User: The target is the T6SS transcription factor RovC-like DNA binding domain-containing protein from Alphaproteobacteria.

Target sequence: MEDGHMAKLDPEIADEVSWADEITSYDEDHFITYLRLLDAEAEGADWREVARIVLHRDSDAEPDRARRCWEAHMKRARWMTEHGYRHLLNAARDD

Starting nanobody, numbered sequentially along the chain: QVQLVESGGGSVQAGGSLRLSCAASGVIDFLMLMGWFRQAPGKQREFVAAIFTTYPPSYYADSVKGRFTITRDNAKNTMYLQMDSLKPEDTAVYYCNAIRIGYSGSLEHYWGQGTQVTVSS

Predicted structure:
Amino acid sequence: MEDGHMAKLDPEIADEVSWADEITSYDEDHFITYLRLLDAEAEGADWREVARIVLHRDSDAEPDRARRCWEAHMKRARWMTEHGYRHLLNAARDD
Amino acid sequence: QVQLVESGGGSVQAGGSLRLSCAASGVIDFLMLMGWFRQAPGKQREFVAAIFTTYPPSYYADSVKGRFTITRDNAKNTMYLQMDSLKPEDTAVYYCNAIRIGYSGSLEHYWGQGTQVTVSS
């Protein structure tokens, strides 16, 4: 029980995000990750610190890997606000 | 659990204005999206407007763009719908909706009880 909750609150982070025009199972496990990324962006946070804290990538030791991971997840998080929101609203409408 | 309490509905003449409020309380961490839907008699419930809790963009159905404005006070966890230039076609029960990310990662959907908006010609 607690391990499952900890996994969802601090899920494993992939270096890349497989792209689809619908919400994926990876997305479902990472909604909190996306919210944290968007909140950090709205506050003007340094991507290096965001990658370290939210994505668990050492931006000093592996800056290229950390940057790619951050960019991939930021792109997906923005897609959620730009397009993915419709999938969420459709689920509410069908409710 | 999240509780949604709507207010601000009522009757108004065409061309008038109303402001709806929806206050969220309870377990409100990880609220992702809040919005308004409406349902007129004999019609399906339809999307009106939505706003993300952590990012500024808001979204509107084509039928209300330019007339309705959705805003959110994050400190109060309260969402507002300013409805201007109201038309008889806007007559409906308006429902507040919230989408929360549960601790298991699943999406949880919450609805208010609805508030009646009546626009007379």

Model: All structures and mutation effects described here come from computational predictions, not from measurements.

User: The first round makes F52W and I101V in the nanobody. F52, in CDR2, rests on target T81 and Y85, and I101, in CDR3, on target F31, I32 and L35. What happens?

Model: The pair is favored by the calculation and becomes the template, the design that further mutations build on. W52 adds target M80, while V101 gives up L35. The larger ring may fill the hydrophobic surface better, though neither mutation is tested alone.

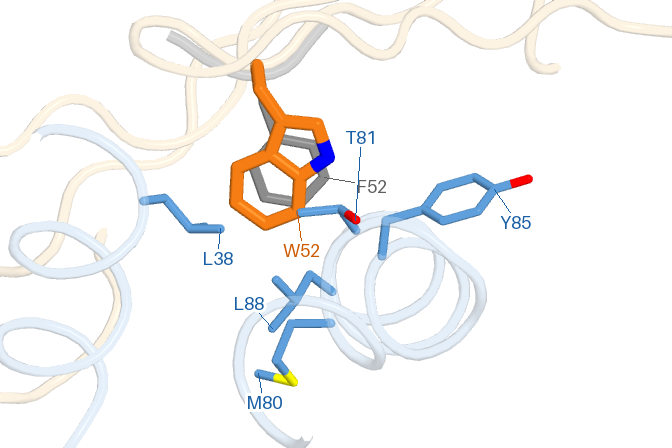
F52W near target M80, T81 and Y85, with the old side chain gray, the new one orange and target residues blue. Dashes in these pictures mark polar contacts in a single prediction; some don't hold up in repeat predictions, and the text doesn't count them.

User: Next come M32F in CDR1 and I99Q in CDR3. Both old residues touch target L88.

Model: This is predicted to be deleterious, so the template stays. F32 adds target L35 and Q99 hydrogen-bonds to the L88 backbone, but nanobody H109 loses target A91. The added contacts do not account for the decline.

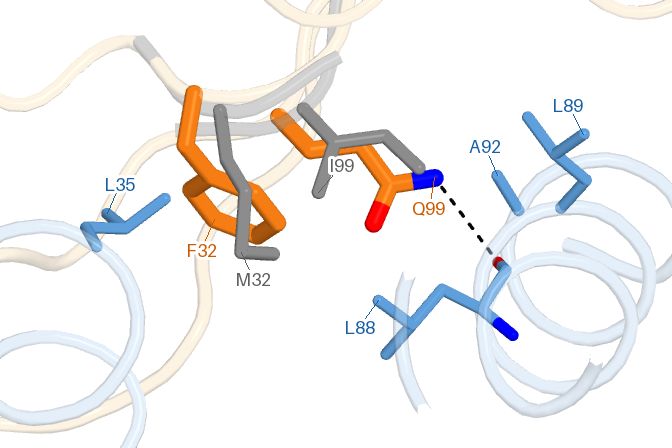
M32F and I99Q beside target L35 and L88.

User: What about M32F with S104V? M32 lies on target L88, and S104, in CDR3, grazes target H5 and K8.

Model: The model finds this much less likely to bind, and it is dropped. No reliable binding arrangement emerges, leaving no contacts to interpret.

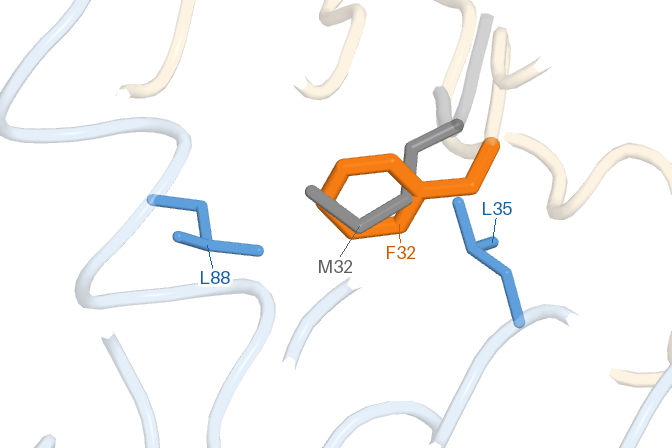
M32F beside target L35 and L88.

User: And Y55I with P57N, both in CDR2? Y55 contacts target L38, E41 and T81, while P57 only brushes T81.

Model: They are predicted to be beneficial, and both enter the template. I55 keeps L38 and T81 but leaves E41, and N57 remains marginal. A compact aliphatic side chain may fit better beside L38, or replacing proline may relax the loop.

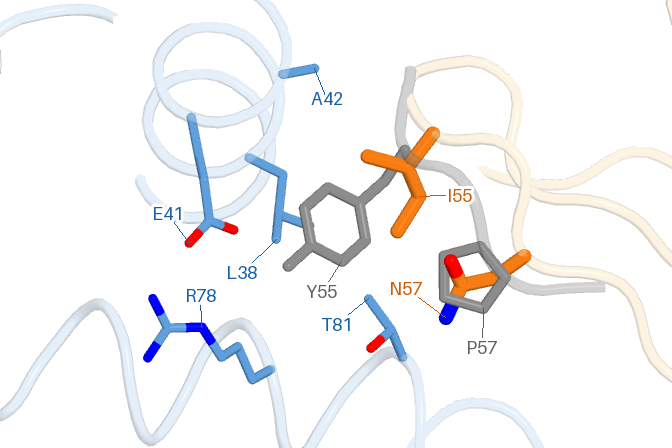
Y55I and P57N near target L38, E41 and T81.

User: Now I55Y, N57G and S104G. I55 sits on target L38 and T81, N57 skims T81, and S104 skims target K8.

Model: The calculation disfavors the set, and it is not kept. Y55 touches the same residues as I55, G57 has no stable contact, and G104 only grazes target G4, H5 and K8. Two glycines may loosen the loops, or tyrosine may fit less well.

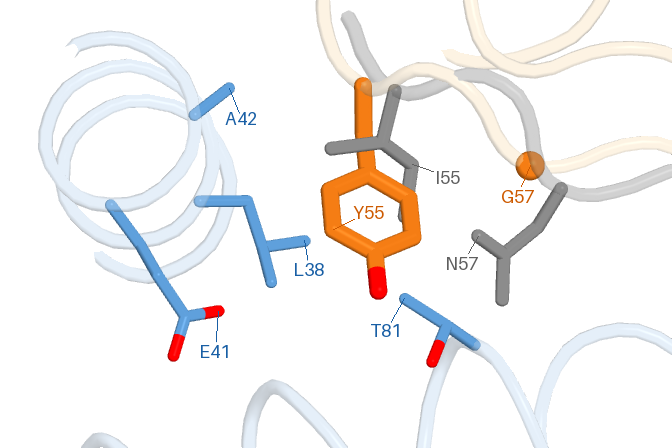
I55Y and N57G near target L38 and T81.

User: How do M32F and S104V fare on this template? M32 now contacts target L35 and L88, and S104 is just within reach of target K8.

Model: They are strongly disfavored, so the template is unchanged. Both new residues keep their predecessors' partners, and the contacts offer no explanation.

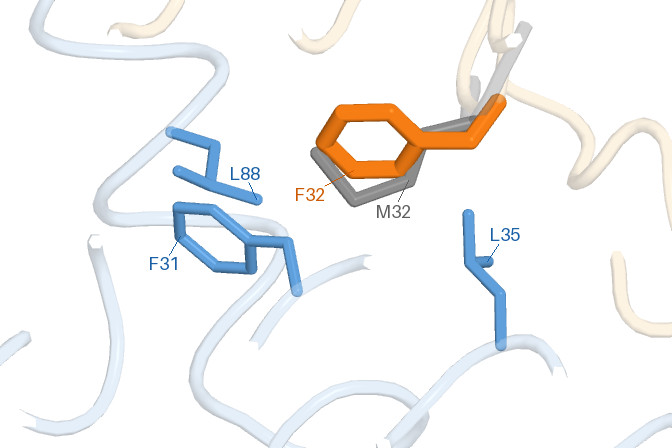
M32F among target F31, L35 and L88.

User: Then Y103F and G105F, in CDR3? Y103 leans on target L9, and G105 lightly touches target K8, E28 and F31.

Model: By the model, this variant is less likely to bind, and it is set aside. F103 loses L9 and only grazes K8, while F105 presses against target K8 and D29. An aromatic ring may be a poor replacement for glycine beside these charged residues.

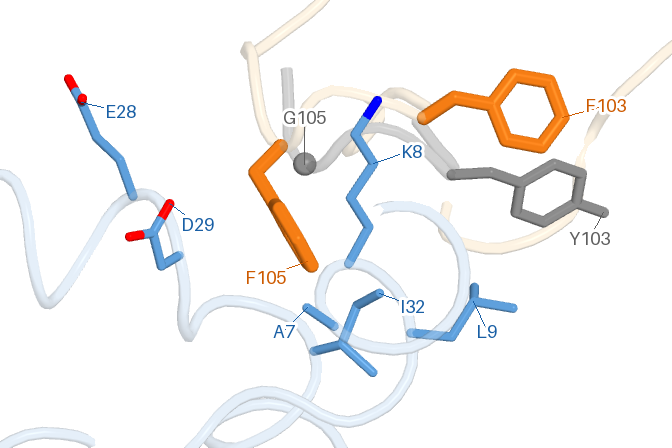
G105F and Y103F near target K8, L9 and D29.

User: What does Y103K do alone, given that Y103 contacts target L9?

Model: It is predicted to be deleterious and is not adopted. K103 finds no lasting partner. Losing the L9 contact, or placing positive charge near target K8, could be the cost.

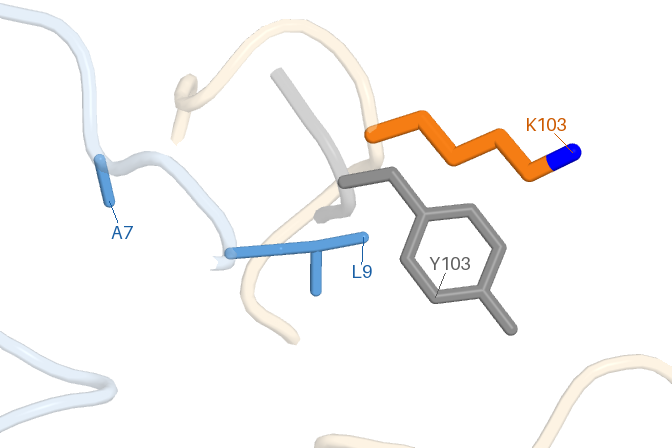
Y103K near target A7 and L9.

User: And L107R? This CDR3 leucine rests on target F31.

Model: The calculation disfavors it, and the template stands. R107 keeps F31, adds target L88 and forms a salt bridge with target E28. That looks complementary, so the contacts leave the result unexplained.

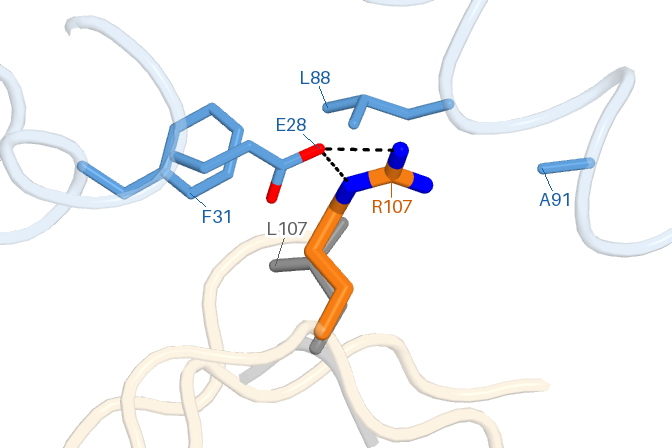
L107R among target E28, F31 and L88.

User: Suppose I99Q, S104V and L107R come together. The old residues touch target L88, K8 (faintly) and F31, respectively.

Model: The trio is favored and becomes the template, although each mutation has appeared in a disfavored variant. Q99 hydrogen-bonds to the L88 backbone, R107 pairs with target E28 while lying on F31 and L88, and V104 stays peripheral. Nanobody H109 also gains a hydrogen bond to target D95. The polar contacts may support one another, but no single mutation can take the credit.

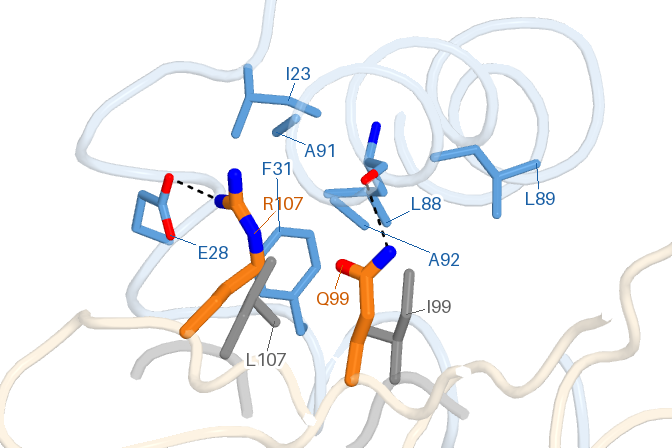
L107R and I99Q near target E28, F31 and L88.

User: Next is Y103L. In this template, Y103 lies against target G4 and H5.

Model: The change is predicted to be neutral, so tyrosine stays. L103 retains H5, which suggests the ring contributes little here.

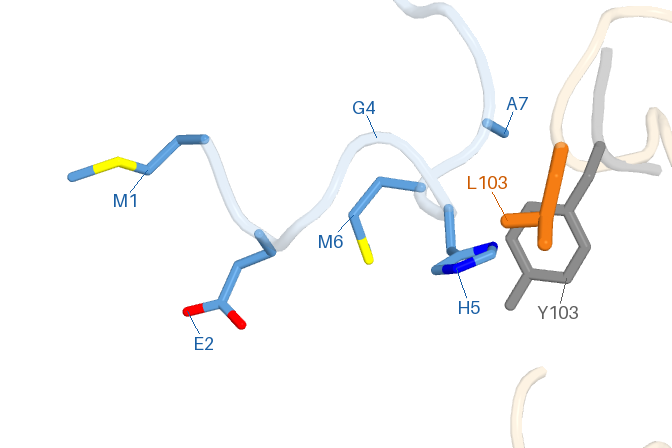
Y103L near target G4 and H5.

User: What about N57Y with N97F? N57 barely reaches target T81, and N97, in CDR3, barely reaches target A92.

Model: This pair is predicted to be strongly deleterious and is discarded. The model cannot place the nanobody with confidence. Either large ring might crowd a site that holds a small polar residue.

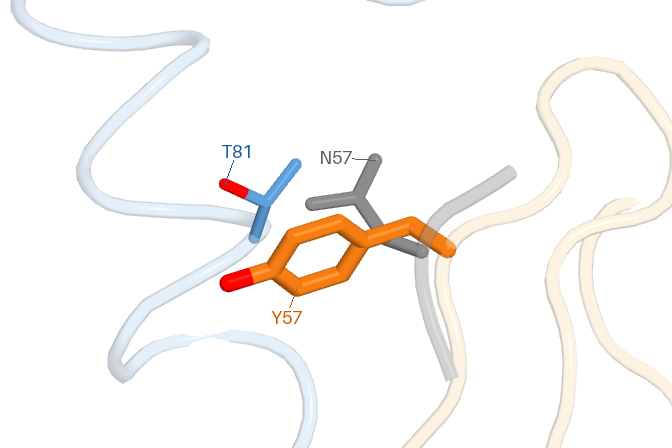
N57Y near target T81, with the variant overlaid on the template's pose.

User: And L33F with Y59L? L33, in CDR1, contacts target L88 and L89. Y59, in CDR2, contacts target T81 and Y85 and hydrogen-bonds to the T81 backbone.

Model: Binding becomes much less likely by the model, and neither is kept. There is no dependable complex to inspect. Leucine cannot make tyrosine's hydrogen bond, and phenylalanine may be too bulky at 33, but the two effects cannot be separated.

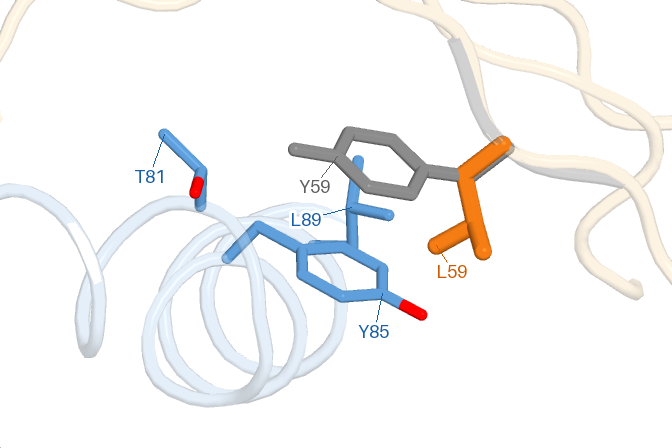
Y59L near target T81 and Y85, with the variant overlaid on the template's pose.

User: Now W52I and Y103I. W52 spans target L35, M80 and L88, while Y103 meets target G4 and H5.

Model: The calculation strongly disfavors them, and the template holds. The binding arrangement is again uncertain. Since leucine is tolerated at 103, losing the broad tryptophan ring is the likelier cause, though that remains an inference.

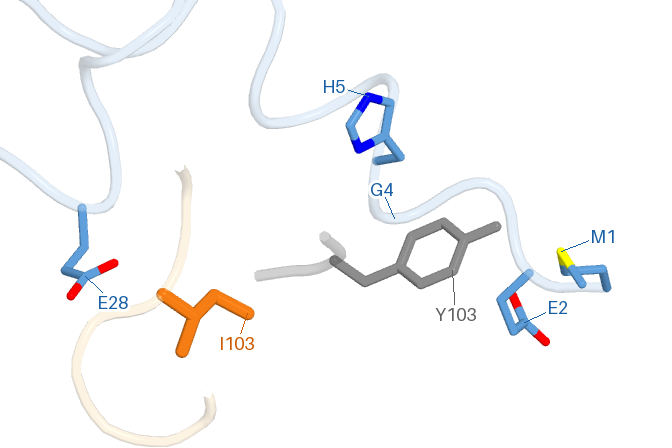
Y103I near target G4 and H5, with the variant overlaid on the template's pose.

User: What does M32F do by itself? M32 currently touches target F31 and L88.

Model: It is predicted to be strongly beneficial and joins the template. F32 contacts only F31, and the interface shifts elsewhere: nanobody F30 gains target K8, framework F37 gains target A92, and framework R45 hydrogen-bonds to the target D95 backbone, while a few other contacts lapse. Aromatic packing may help, but the earlier M32F variants are all disfavored. Any benefit seems to depend on the surroundings, perhaps on having nanobody Q99 and R107 together.

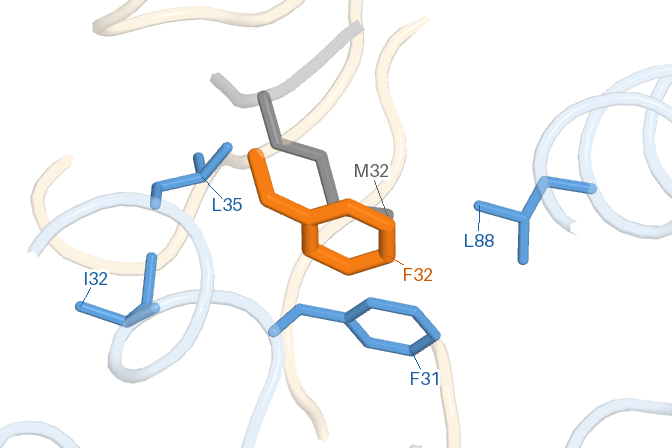
M32F among target F31, L35 and L88.

User: And N57Y alone, where N57 grazes target T81?

Model: It is much less likely to bind, by the model, and asparagine stays. No trustworthy complex is predicted. Tyrosine alone is enough to cause this, perhaps by crowding the target or distorting CDR2.

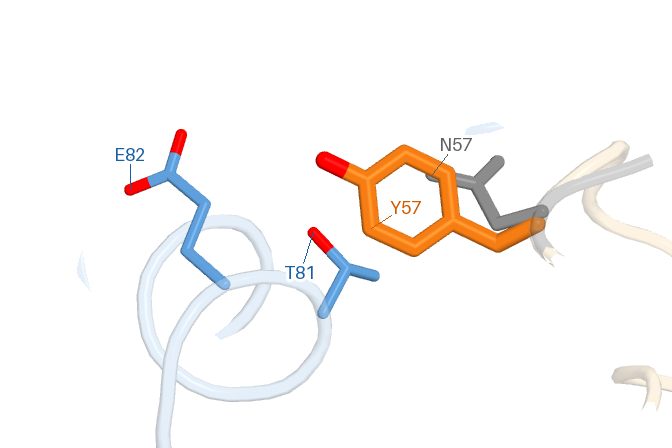
N57Y near target T81 and E82, with the variant overlaid on the template's pose.

User: What about Y103N? Y103 now only brushes target K8 and D29.

Model: The calculation shows essentially no change, and the template is retained. N103 lightly touches target H5 and D29, consistent with a position at the rim of the interface.

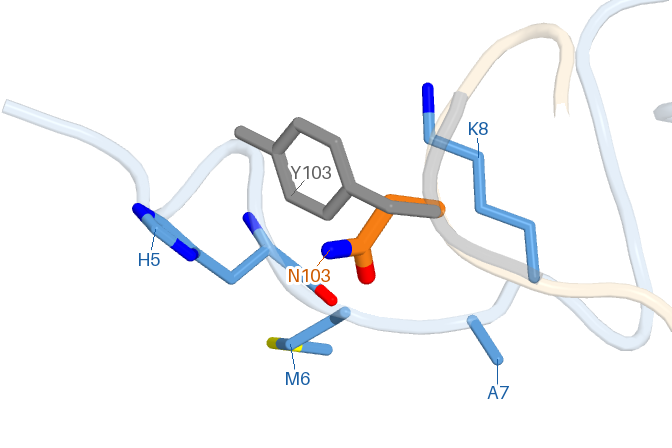
Y103N near target H5 and K8.

User: Which design comes out best overall?

Model: The template carrying M32F, F52W, Y55I, P57N, I99Q, I101V, S104V and L107R. It is predicted to be much more likely to bind than the starting nanobody, and its interface is modelled with confidence.

Its sequence is: QVQLVESGGGSVQAGGSLRLSCAASGVIDFLFLMGWFRQAPGKQREFVAAIWTTIPNSYYADSVKGRFTITRDNAKNTMYLQMDSLKPEDTAVYYCNAQRVGYVGSREHYWGQGTQVTVSS

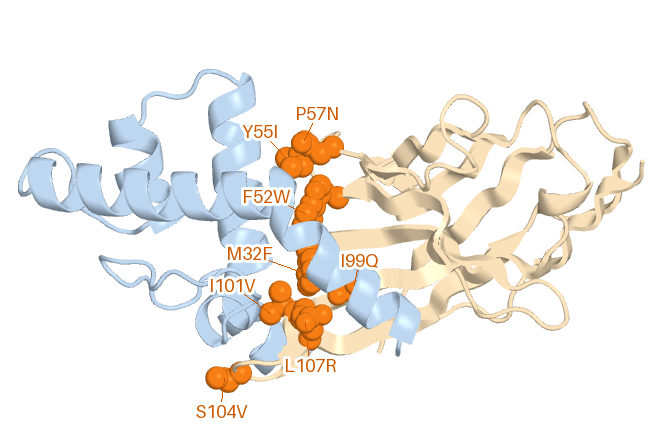
The whole final complex, with the target pale blue, the nanobody pale orange and side chains that differ from the start as orange spheres.

User: So what does this target want from a binder?

Model: The predictions favor hydrophobic cover for its helical surface around F31, L35, L38, M80, Y85, L88 and L89. The best nanobody supplies a broad aromatic ring at 52, aliphatic side chains at 33 and 55, and framework F47 against target L89. Phenylalanine at 32, facing target F31, is favored only in the template that already carries Q99, V104 and R107.

Polar contacts surround this core. Nanobody Y59 and Q99 hydrogen-bond to the backbones of target T81 and L88, R107 pairs with target E28, and framework R45 and W111 hold target D95. The salt bridge alone is not favored, so the CDR3 mutations are best kept as a set.

The predictions argue against tyrosine at nanobody position 57 and lysine at 103, although 103 tolerates leucine or asparagine in later templates. Less certainly, because the evidence comes from combined mutations, they discourage shrinking W52, replacing Y59, or putting bulky rings at 33, 97 and 105.